Side-chain replacements in a minibinder against PTS fructose transporter subunit IIA

The starting design was a helical minibinder of 84 residues, modelled with its second and third helices lying against bacterial PTS fructose transporter subunit IIA. Nothing was measured experimentally; all structures and binding effects were predicted by computation.

Target sequence: MLRPPRSEPTMTLIIADHLGEEHILPELQGDTKVAVLRELCEVACRDGDVPTHEQALSAMLEREALGSTGIGDGVAIPHAKIPDLDELRIVLGLSRKGVEFDASDGAPVHLLFLIAAPVASKNRDHLQVLARLARMVRAPGFRDEVAELDSPAAIQHLVARVERELFEDQAA

Starting design: MRNRREIDELLRKFEESIEEFERPLPDDDEDDEEADEEFDRVMDDFDEFLDFIYRRGANKRELLLRALDKFADVTESYDRYLRR

Modelled complex:
């Protein structure tokens, strides 16, 4: 028998392909962890009647209770497996004023990448996305560049460019 | 402290599974199943480390970021292997 099938490029998830303009909130309205997580979940779960954004929010808060996903330097990457979700989703949110997020360095959070993963997905899907995002947000200049943008299209293009620079093989 | 010791042990285990995965393979075509198995061990060890650090180890930012970086590197290596 041939080797077990690897899912078609699930190991090569491209963040930018899962982060369309409709998944980018260029100015979050909330100033608390719960408020901004709700805003992000409302975007992540609006395509389906199930799960509701409330179910997604509950899963995110349960994960946050284990330890804040605020990784410092103004960034958080909230992530959880969501019951009944049919595919992995990524939502980007910016907060110019900052959000109290219990981040590891005690500073407010200005940039959030939410990862909503199906319960049935392989662990590696959302772990790979988490690791790629953690590297992307620390790339020189990324946080400053994204903070200067207020257009979802411009933000999406920046994410796609930086992802290509960091993770694709050399230019052809 | 017991949590610190366990974190160090889990991180070492994860790093060792990466080293085993990155060991040179003698024949690309015949080693695909072995590479998949070695990468599954990397995944399991990383997942175990993350689960422990989130449940037991608040404020382990440096260890978390180091492990995330190593995982990003090894997944990029595996993606290149799959596309060869």
């Amino acid at each position: 028998m041939l080797r077990p099938p690897r899912s078609e490029p699930t190991m090569t998830l491209i963040i930018a392909d899962h982060l369309g303009e409709e998944h980018i909130l260029p100015e979050l309205q909330g100033d608390t962890k719960v408020a901004v997580l709700r805003e992000l979940c409302e975007v992540a779960c609006r395509d389906g009647d199930v799960p509701t954004h409330e179910q997604a929010l509950s899963a995110m808060l349960e994960r946050e209770a284990l330890g804040s996903t605020g990784i410092g330097d103004g960034v958080a990457i909230p992530h959880a497996k969501i019951p009944d979700l049919d595919e992995l989703r990524i939502v980007l949110g910016l907060s110019r004023k900052g959000v109290e997020f219990d981040a590891s360095d005690g500073a407010p959070v200005h940039l959030l990448f939410l990862i909503a993963a199906p319960v049935a997905s392989k662990n590696r899907d959302h772990l790979q996305v988490l690791a790629r995002l953690a590297r992307m947000v620390r790339a020189p200049g990324f946080r400053d560049e994204v903070a200067e943008l207020d257009s979802p299209a411009a933000i999406q293009h920046l994410v796609a460019r930086v992802e290509r620079e960091l993770f694709e093989d050399q230019a052809a | 402290m017991r949590n610190r010791r366990e974190i160090d042990e889990l991180l070492r285990k994860f790093e060792e599974s990466i080293e085993e995965f990155e060991r040179p393979l003698p024949d690309d075509d015949e080693d695909d199943e072995e590479a998949d198995e070695e990468f599954d061990r990397v995944m399991d060890d990383f997942d175990e480390f993350l689960d422990f650090i989130y449940r037991r180890g608040a404020n382990k930012r440096e260890l978390l970021l180091r492990a995330l970086d190593k995982f990003a590197d090894v997944t990029e290596s595996y993606d290149r292997y799959l596309r060869r």

Residues below belong to the binder unless marked as the target's. F46, L68, F71 and A72 covered a nonpolar helical patch formed by target L127, L130, A131 and A134. Around it, D40 paired with target R124, and D69, D73 and E76 faced target R132, R135 and R138. Y54 and R61 reached the region around target H79 and I71, while D32 and D36 met arginines near the target's N-terminus.

The first variant combined D40E, R55E and L65F, and it was strongly disfavored relative to the starting design. In helix 2, E40 kept the salt bridge to target R124. Loop residue 55, now opposite in charge, drew back from target L66. In helix 3, F65 still lay against target R138 and also reached target I71, while R61 lost target S104. These modest changes did not explain so large a setback, and the starting design was kept.

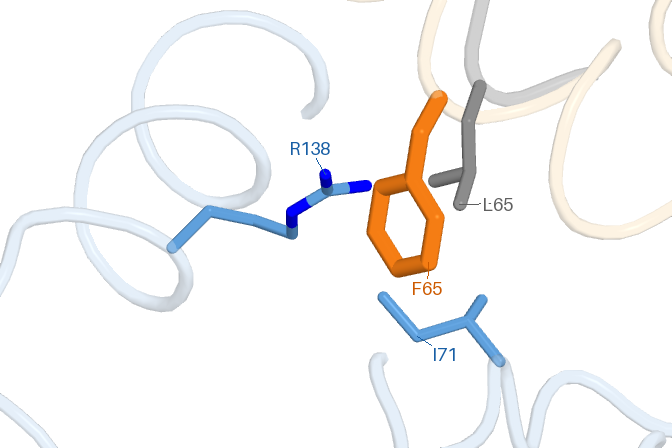
L65F beside target I71 and R138, with the old side chain in gray, the new one in orange and target residues in blue. Dashes in these pictures mark polar contacts in a single prediction; the discussion ignores those that don't recur across predictions.

L11F, D79N and R83A together left predicted binding about the same. Position 11, in helix 1, made no lasting target contact with either side chain. Near the end of helix 3, D79 had rested on target T12, whereas neutral N79 only grazed target I14, Q128 and R132. A83 gave up the arginine's faint contact with target T12. None was carried forward.

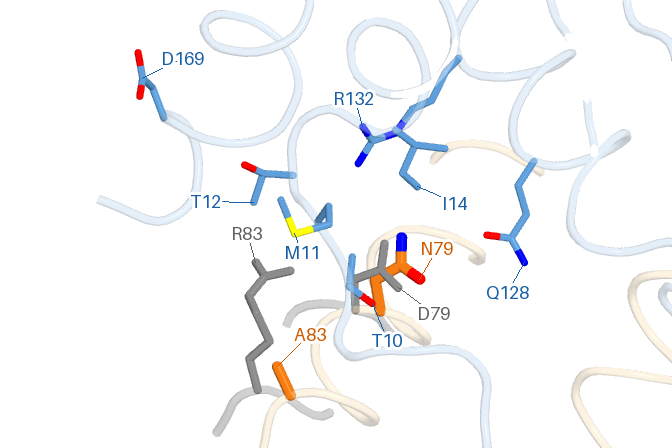
D79N and R83A near target T12, I14, Q128 and R132.

With D69Q and Y78E, both in helix 3, the design came out far behind in the prediction. D69 had formed salt bridges with target R135 and R138, plus a backbone hydrogen bond with the former, and Y78 had leaned on target M11. The variant could not be placed reliably, so its contacts were unknown. Removing the charge facing the arginines was a plausible cause, though exchanging an aromatic ring for an acid could also have contributed.

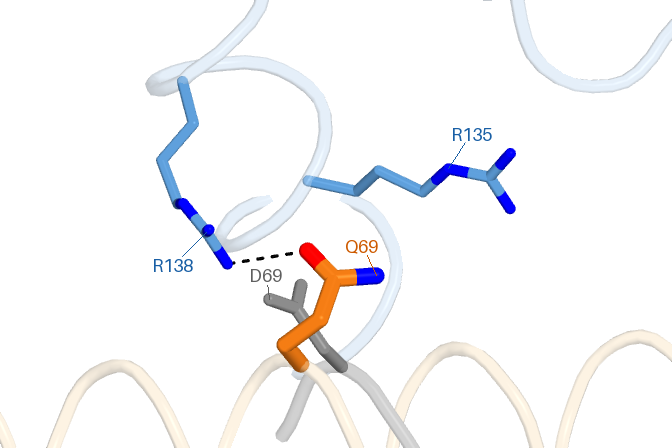
D69Q with target R135 and R138.

The pair D47E and L65F was predicted to boost binding, and it became the best design so far. In helix 2, D47 had scarcely reached target N123 and L127. Glutamate, one methylene longer, lay against both and hydrogen-bonded to target N123. F65 again added target I71 to its contact with target R138. Greater reach probably helped, although neither replacement was isolated. The result also suggested that L65F alone had not caused the first variant's setback.

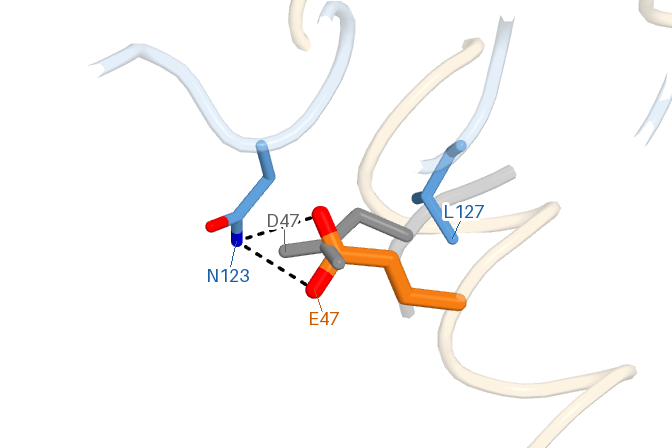
D47E with target N123 and L127.

R55H, A58N and R83K made no appreciable difference to the prediction and were not adopted. H55 settled against target L66, which R55 only brushed in the best design so far. Position 58, in the same loop, stayed clear of the target. K83 preserved the positive charge and traded a marginal contact with target M11 for one with target T12.

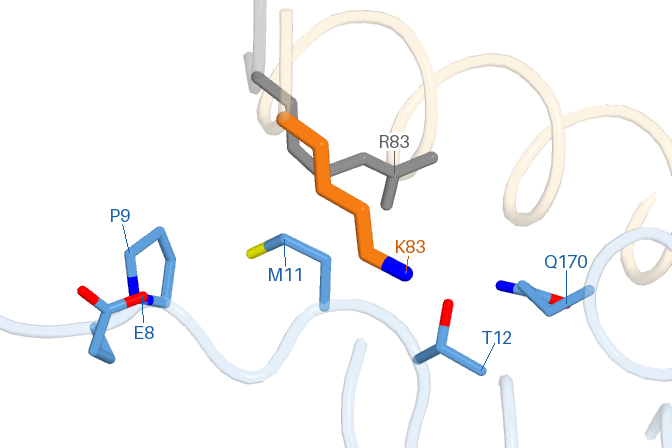
R83K near target P9, M11 and T12.

E47L with R55Y was heavily disfavored by the calculation. No dependable binding arrangement emerged. Leucine could not supply the side-chain hydrogen bond that E47 had made to target N123, which may have mattered at this polar edge of the patch. A bulky tyrosine near target L66 was another possible cause.

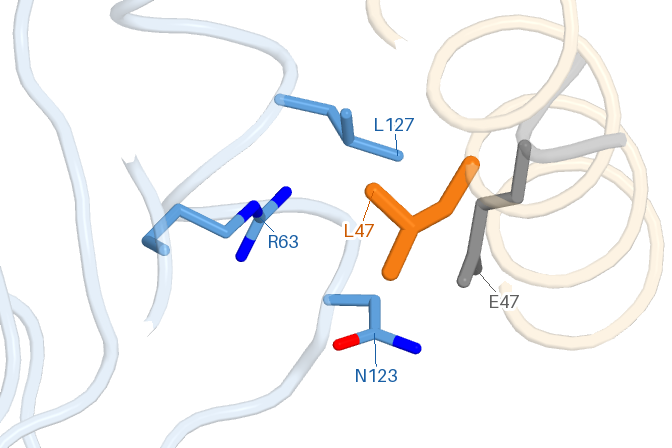
E47L among target R63, N123 and L127.

The next variant, D69T with Y78V, was predicted to diminish binding sharply. Its position on the target was too uncertain to interpret. Beforehand, Y78 had only skimmed target R124, whereas D69 had paired with target R135 and R138. Both neutral replacements of D69 had thus accompanied large losses, suggesting a need for the carboxylate, but each had also come with removal of Y78.

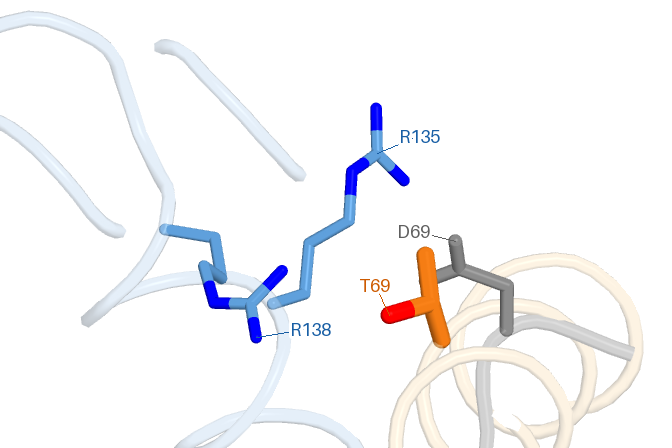
D69T with target R135 and R138.

A58Y and F71W put the design far behind the best design so far in the calculation. Y58, like the alanine, found no steady partner. In helix 3, F71 had sat against target L127 and Q128; W71 contacted target L127 and A131 and hydrogen-bonded to the former's backbone. The binder shifted, bringing Y54 to target G67 but separating E47 from target N123 and L68 from target A131, and breaking the R61 hydrogen bond to target I71. The larger ring seemed to fit only at the expense of the surrounding interface.

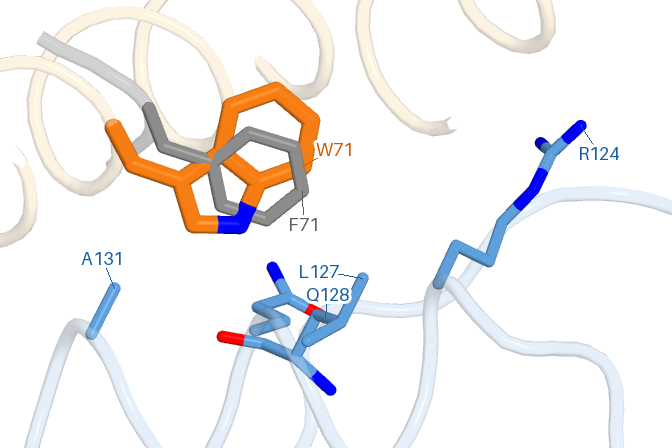
F71W among target R124, L127, Q128 and A131.

For L50N, R61H and F65I, the calculation predicted much weaker binding. R61, early in helix 3, had hydrogen-bonded to the backbone of target I71 and formed a salt bridge with target D73. The shorter, mostly neutral histidine did neither and rested on target S104. I65 kept target R138 but lost target I71, and N50 in helix 2 lost a slight contact with target L130. A loosened hold on the target's I71 loop was the likeliest explanation.

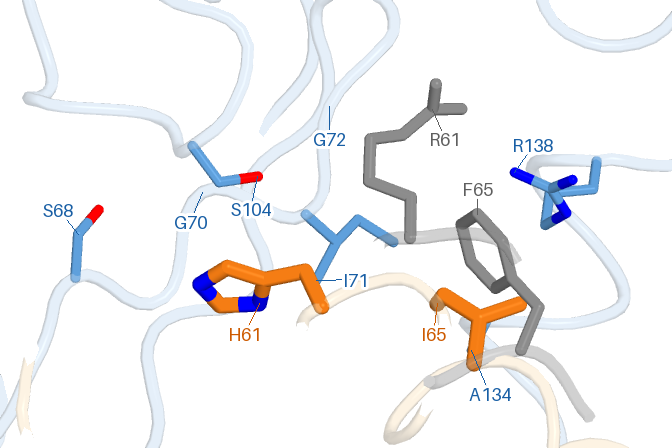
R61H and F65I near target I71, G72, S104 and R138.

F46D combined with A58L was strongly disfavored, and the calculation gave no trustworthy placement. F46 had extended from helix 2 onto target L127, while A58 had no stable target contact. Putting a small acid against a nonpolar surface probably cost both packing and hydration, although an effect of L58 could not be excluded.

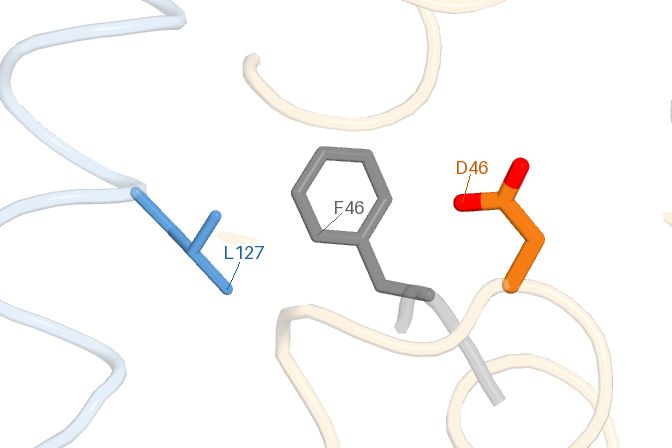
F46D beside target L127, with the variant laid onto the earlier design's pose.

Y54F and E76L came out ahead in the prediction, and both were carried forward. Late in helix 2, F54, lacking the hydroxyl, kept target R63 and gained target H79. In helix 3, E76 had by then only grazed target T12, whereas L76 found a nonpolar partner in target F167. Elsewhere, D44 formed a salt bridge with target R124, E47 left target N123 for target K81 and R124, and D69 lost its bridge to target R138. Better nonpolar packing and the rearranged charge pairs could each have contributed.

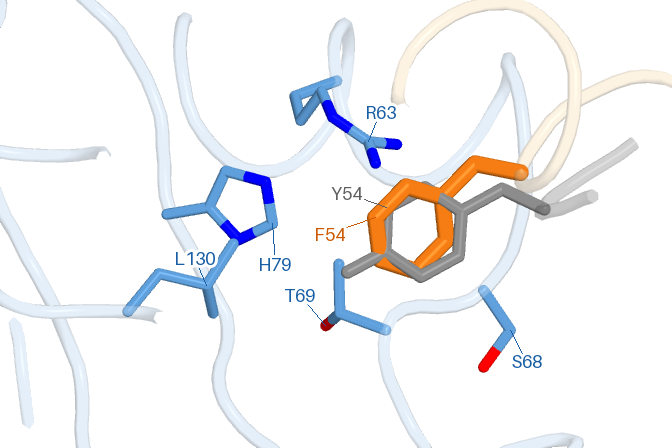
Y54F near target R63, T69 and H79.

F71M and D73V were predicted to diminish binding greatly. F71 had spanned target L127, Q128 and A131, but flexible methionine retained only the last. V73 could not replace the aspartate's salt bridge to target R135. Along helix 2, D44 and E47 lost their bridges as D36 and F39 engaged target R124. Together with the tryptophan variant, this suggested that phenylalanine suited position 71, though here the lost charge was also a candidate.

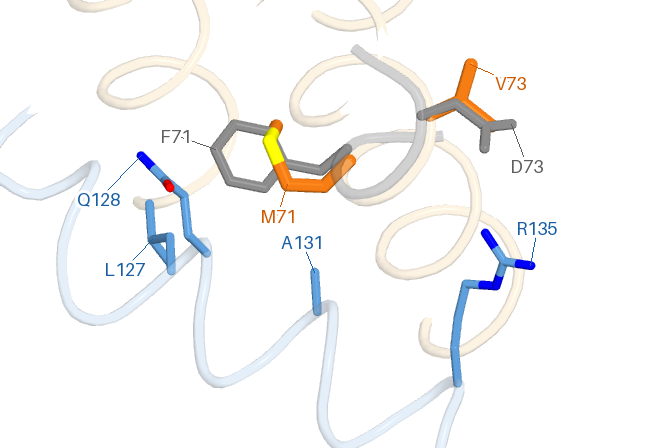
F71M and D73V with target L127, Q128, A131 and R135.

The combination I7A, F39Y and M43Q was favored by the calculation and became the best design so far. Position 7 in helix 1 stayed off the interface. In helix 2, Y39 gave up the phenylalanine's contact with target M11, and Q43 lay against target R124 as methionine had. Y78 also lost target M11, while salt bridges appeared from E33 to target R3 and from R56 to target D102. A polar amide may have suited the neighboring arginine, but the contacts at the replaced positions did not explain the gain.

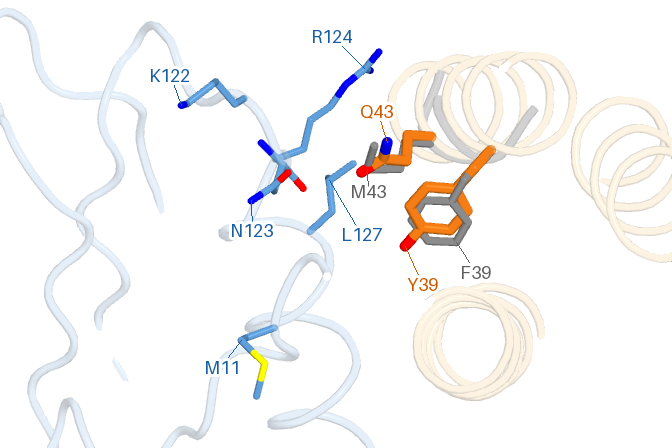
M43Q and F39Y near target M11, N123, R124 and L127.

N3L with T75S came out about level in the prediction and was not kept. Position 3 in helix 1 had no steady target contact before or after. In helix 3, S75 still met target Q128 without the threonine's methyl group. Other changes seemed to offset one another: Q43 gained target L127, F65 gained target A134, and D79 moved its hydrogen bond from target T12 to target Q128, while E33 lost target R3 and R61 its packing against target S104.

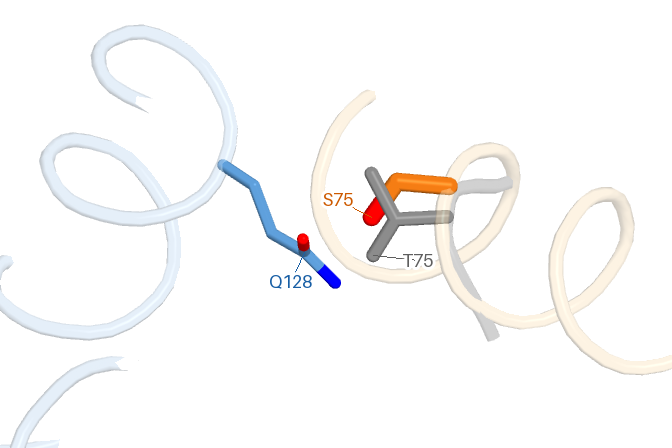
T75S beside target Q128.

N59V and L82K were disfavored by the calculation. At the end of helix 3, L82 had nestled against target P9 and T10, whereas the charged lysine held no lasting contact. In the loop, V59 lost the asparagine's light touch on target S104. D32 also left target R6, and the E33 and R56 salt bridges disappeared. A nonpolar side chain at position 82 may have helped hold the target's N-terminal segment.

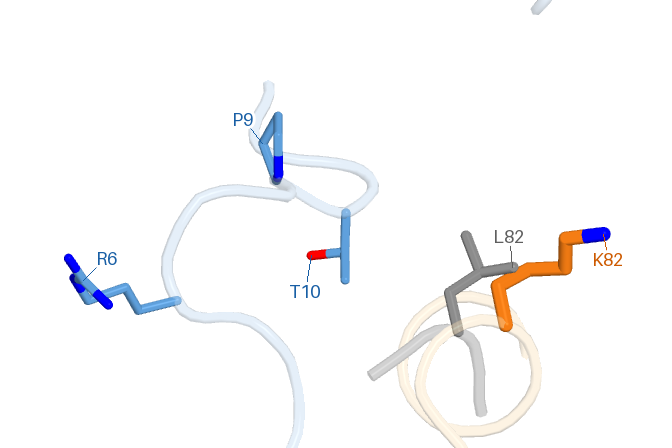
L82K with target R6, P9 and T10.

Pairing A58G with T75S left predicted binding essentially unchanged, so the best design so far stood. G58 just brushed target S104, and S75 stayed against target Q128. Once more Q43 reached target L127 and D79 switched from target T12 to target Q128, while L82 lost target T10. Both serine variants suggested that the methyl group at position 75 was dispensable.

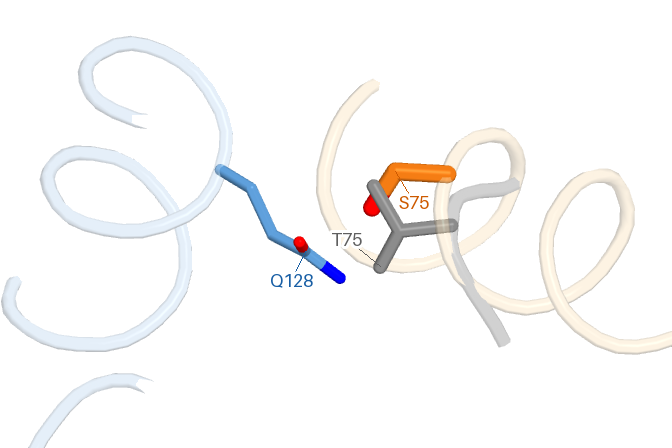
The T75S replacement next to target Q128.

D44A with L68F fell behind in the prediction. A44 could not keep the salt bridge to target R124. In helix 3, F68 covered target L130, A131 and A134 just as leucine had, so its extra bulk found no new partner. L64 gained target I71, but R56 lost target D102, T75 lost target Q128 and D79 its hydrogen bond to target T12. The missing charge, the larger ring or both could have been responsible.

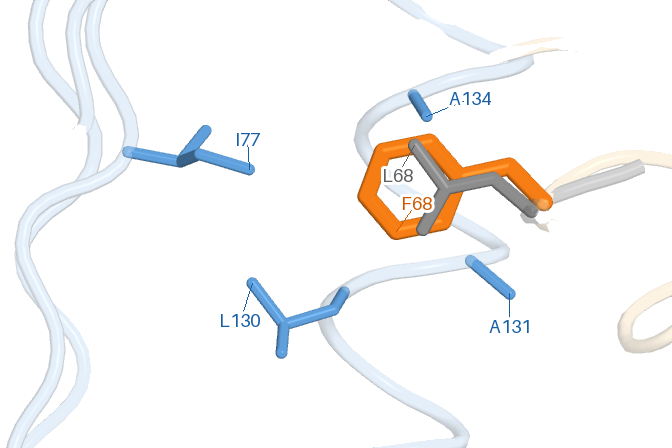
L68F among target I77, L130, A131 and A134.

The best design overall carried I7A, F39Y, M43Q, D47E, Y54F, L65F and E76L. It came out far ahead of the starting design in the prediction, with a confidently modelled interface.

Final design: MRNRREADELLRKFEESIEEFERPLPDDDEDDEEADEEYDRVQDDFEEFLDFIFRRGANKRELLFRALDKFADVTLSYDRYLRR

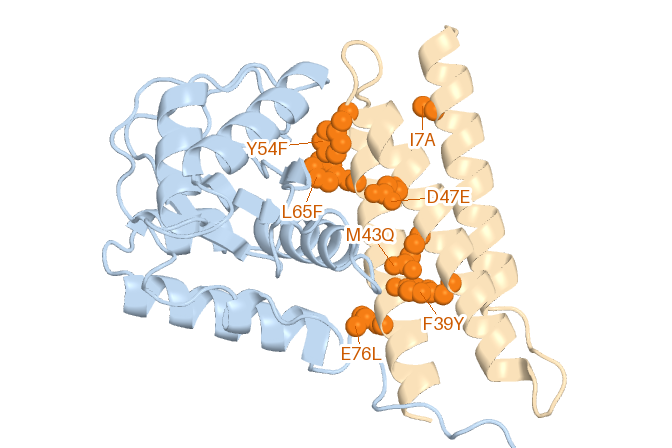
The whole final complex, with the target in pale blue, the binder in pale orange and side chains that differ from the start as orange spheres.

The predictions favored a nonpolar center, with F46, L68, F71 and A72 covering the target helix from L127 to A134. Further nonpolar side chains flanked it: F54 by target R63 and H79, F65 by target I71 and R138, L76 on target F167, and L82 on target P9 and T10. At the rim they favored complementary charges, with D44 and E47 facing target R124, E47 also reaching target K81, D69 and D73 facing target R135, and R61 engaging target D73 and the backbone of target I71. Glutamine was accommodated at position 43, and either threonine or serine at 75.

Because replacements came in groups, these preferences remained inferences. The calculations argued against putting charge at 46 or 82, enlarging 68, exchanging F71 for tryptophan or methionine, shortening R61, or neutralizing the acids that faced target R124 and R135. They favored keeping the center's shape and extending contacts around its edges.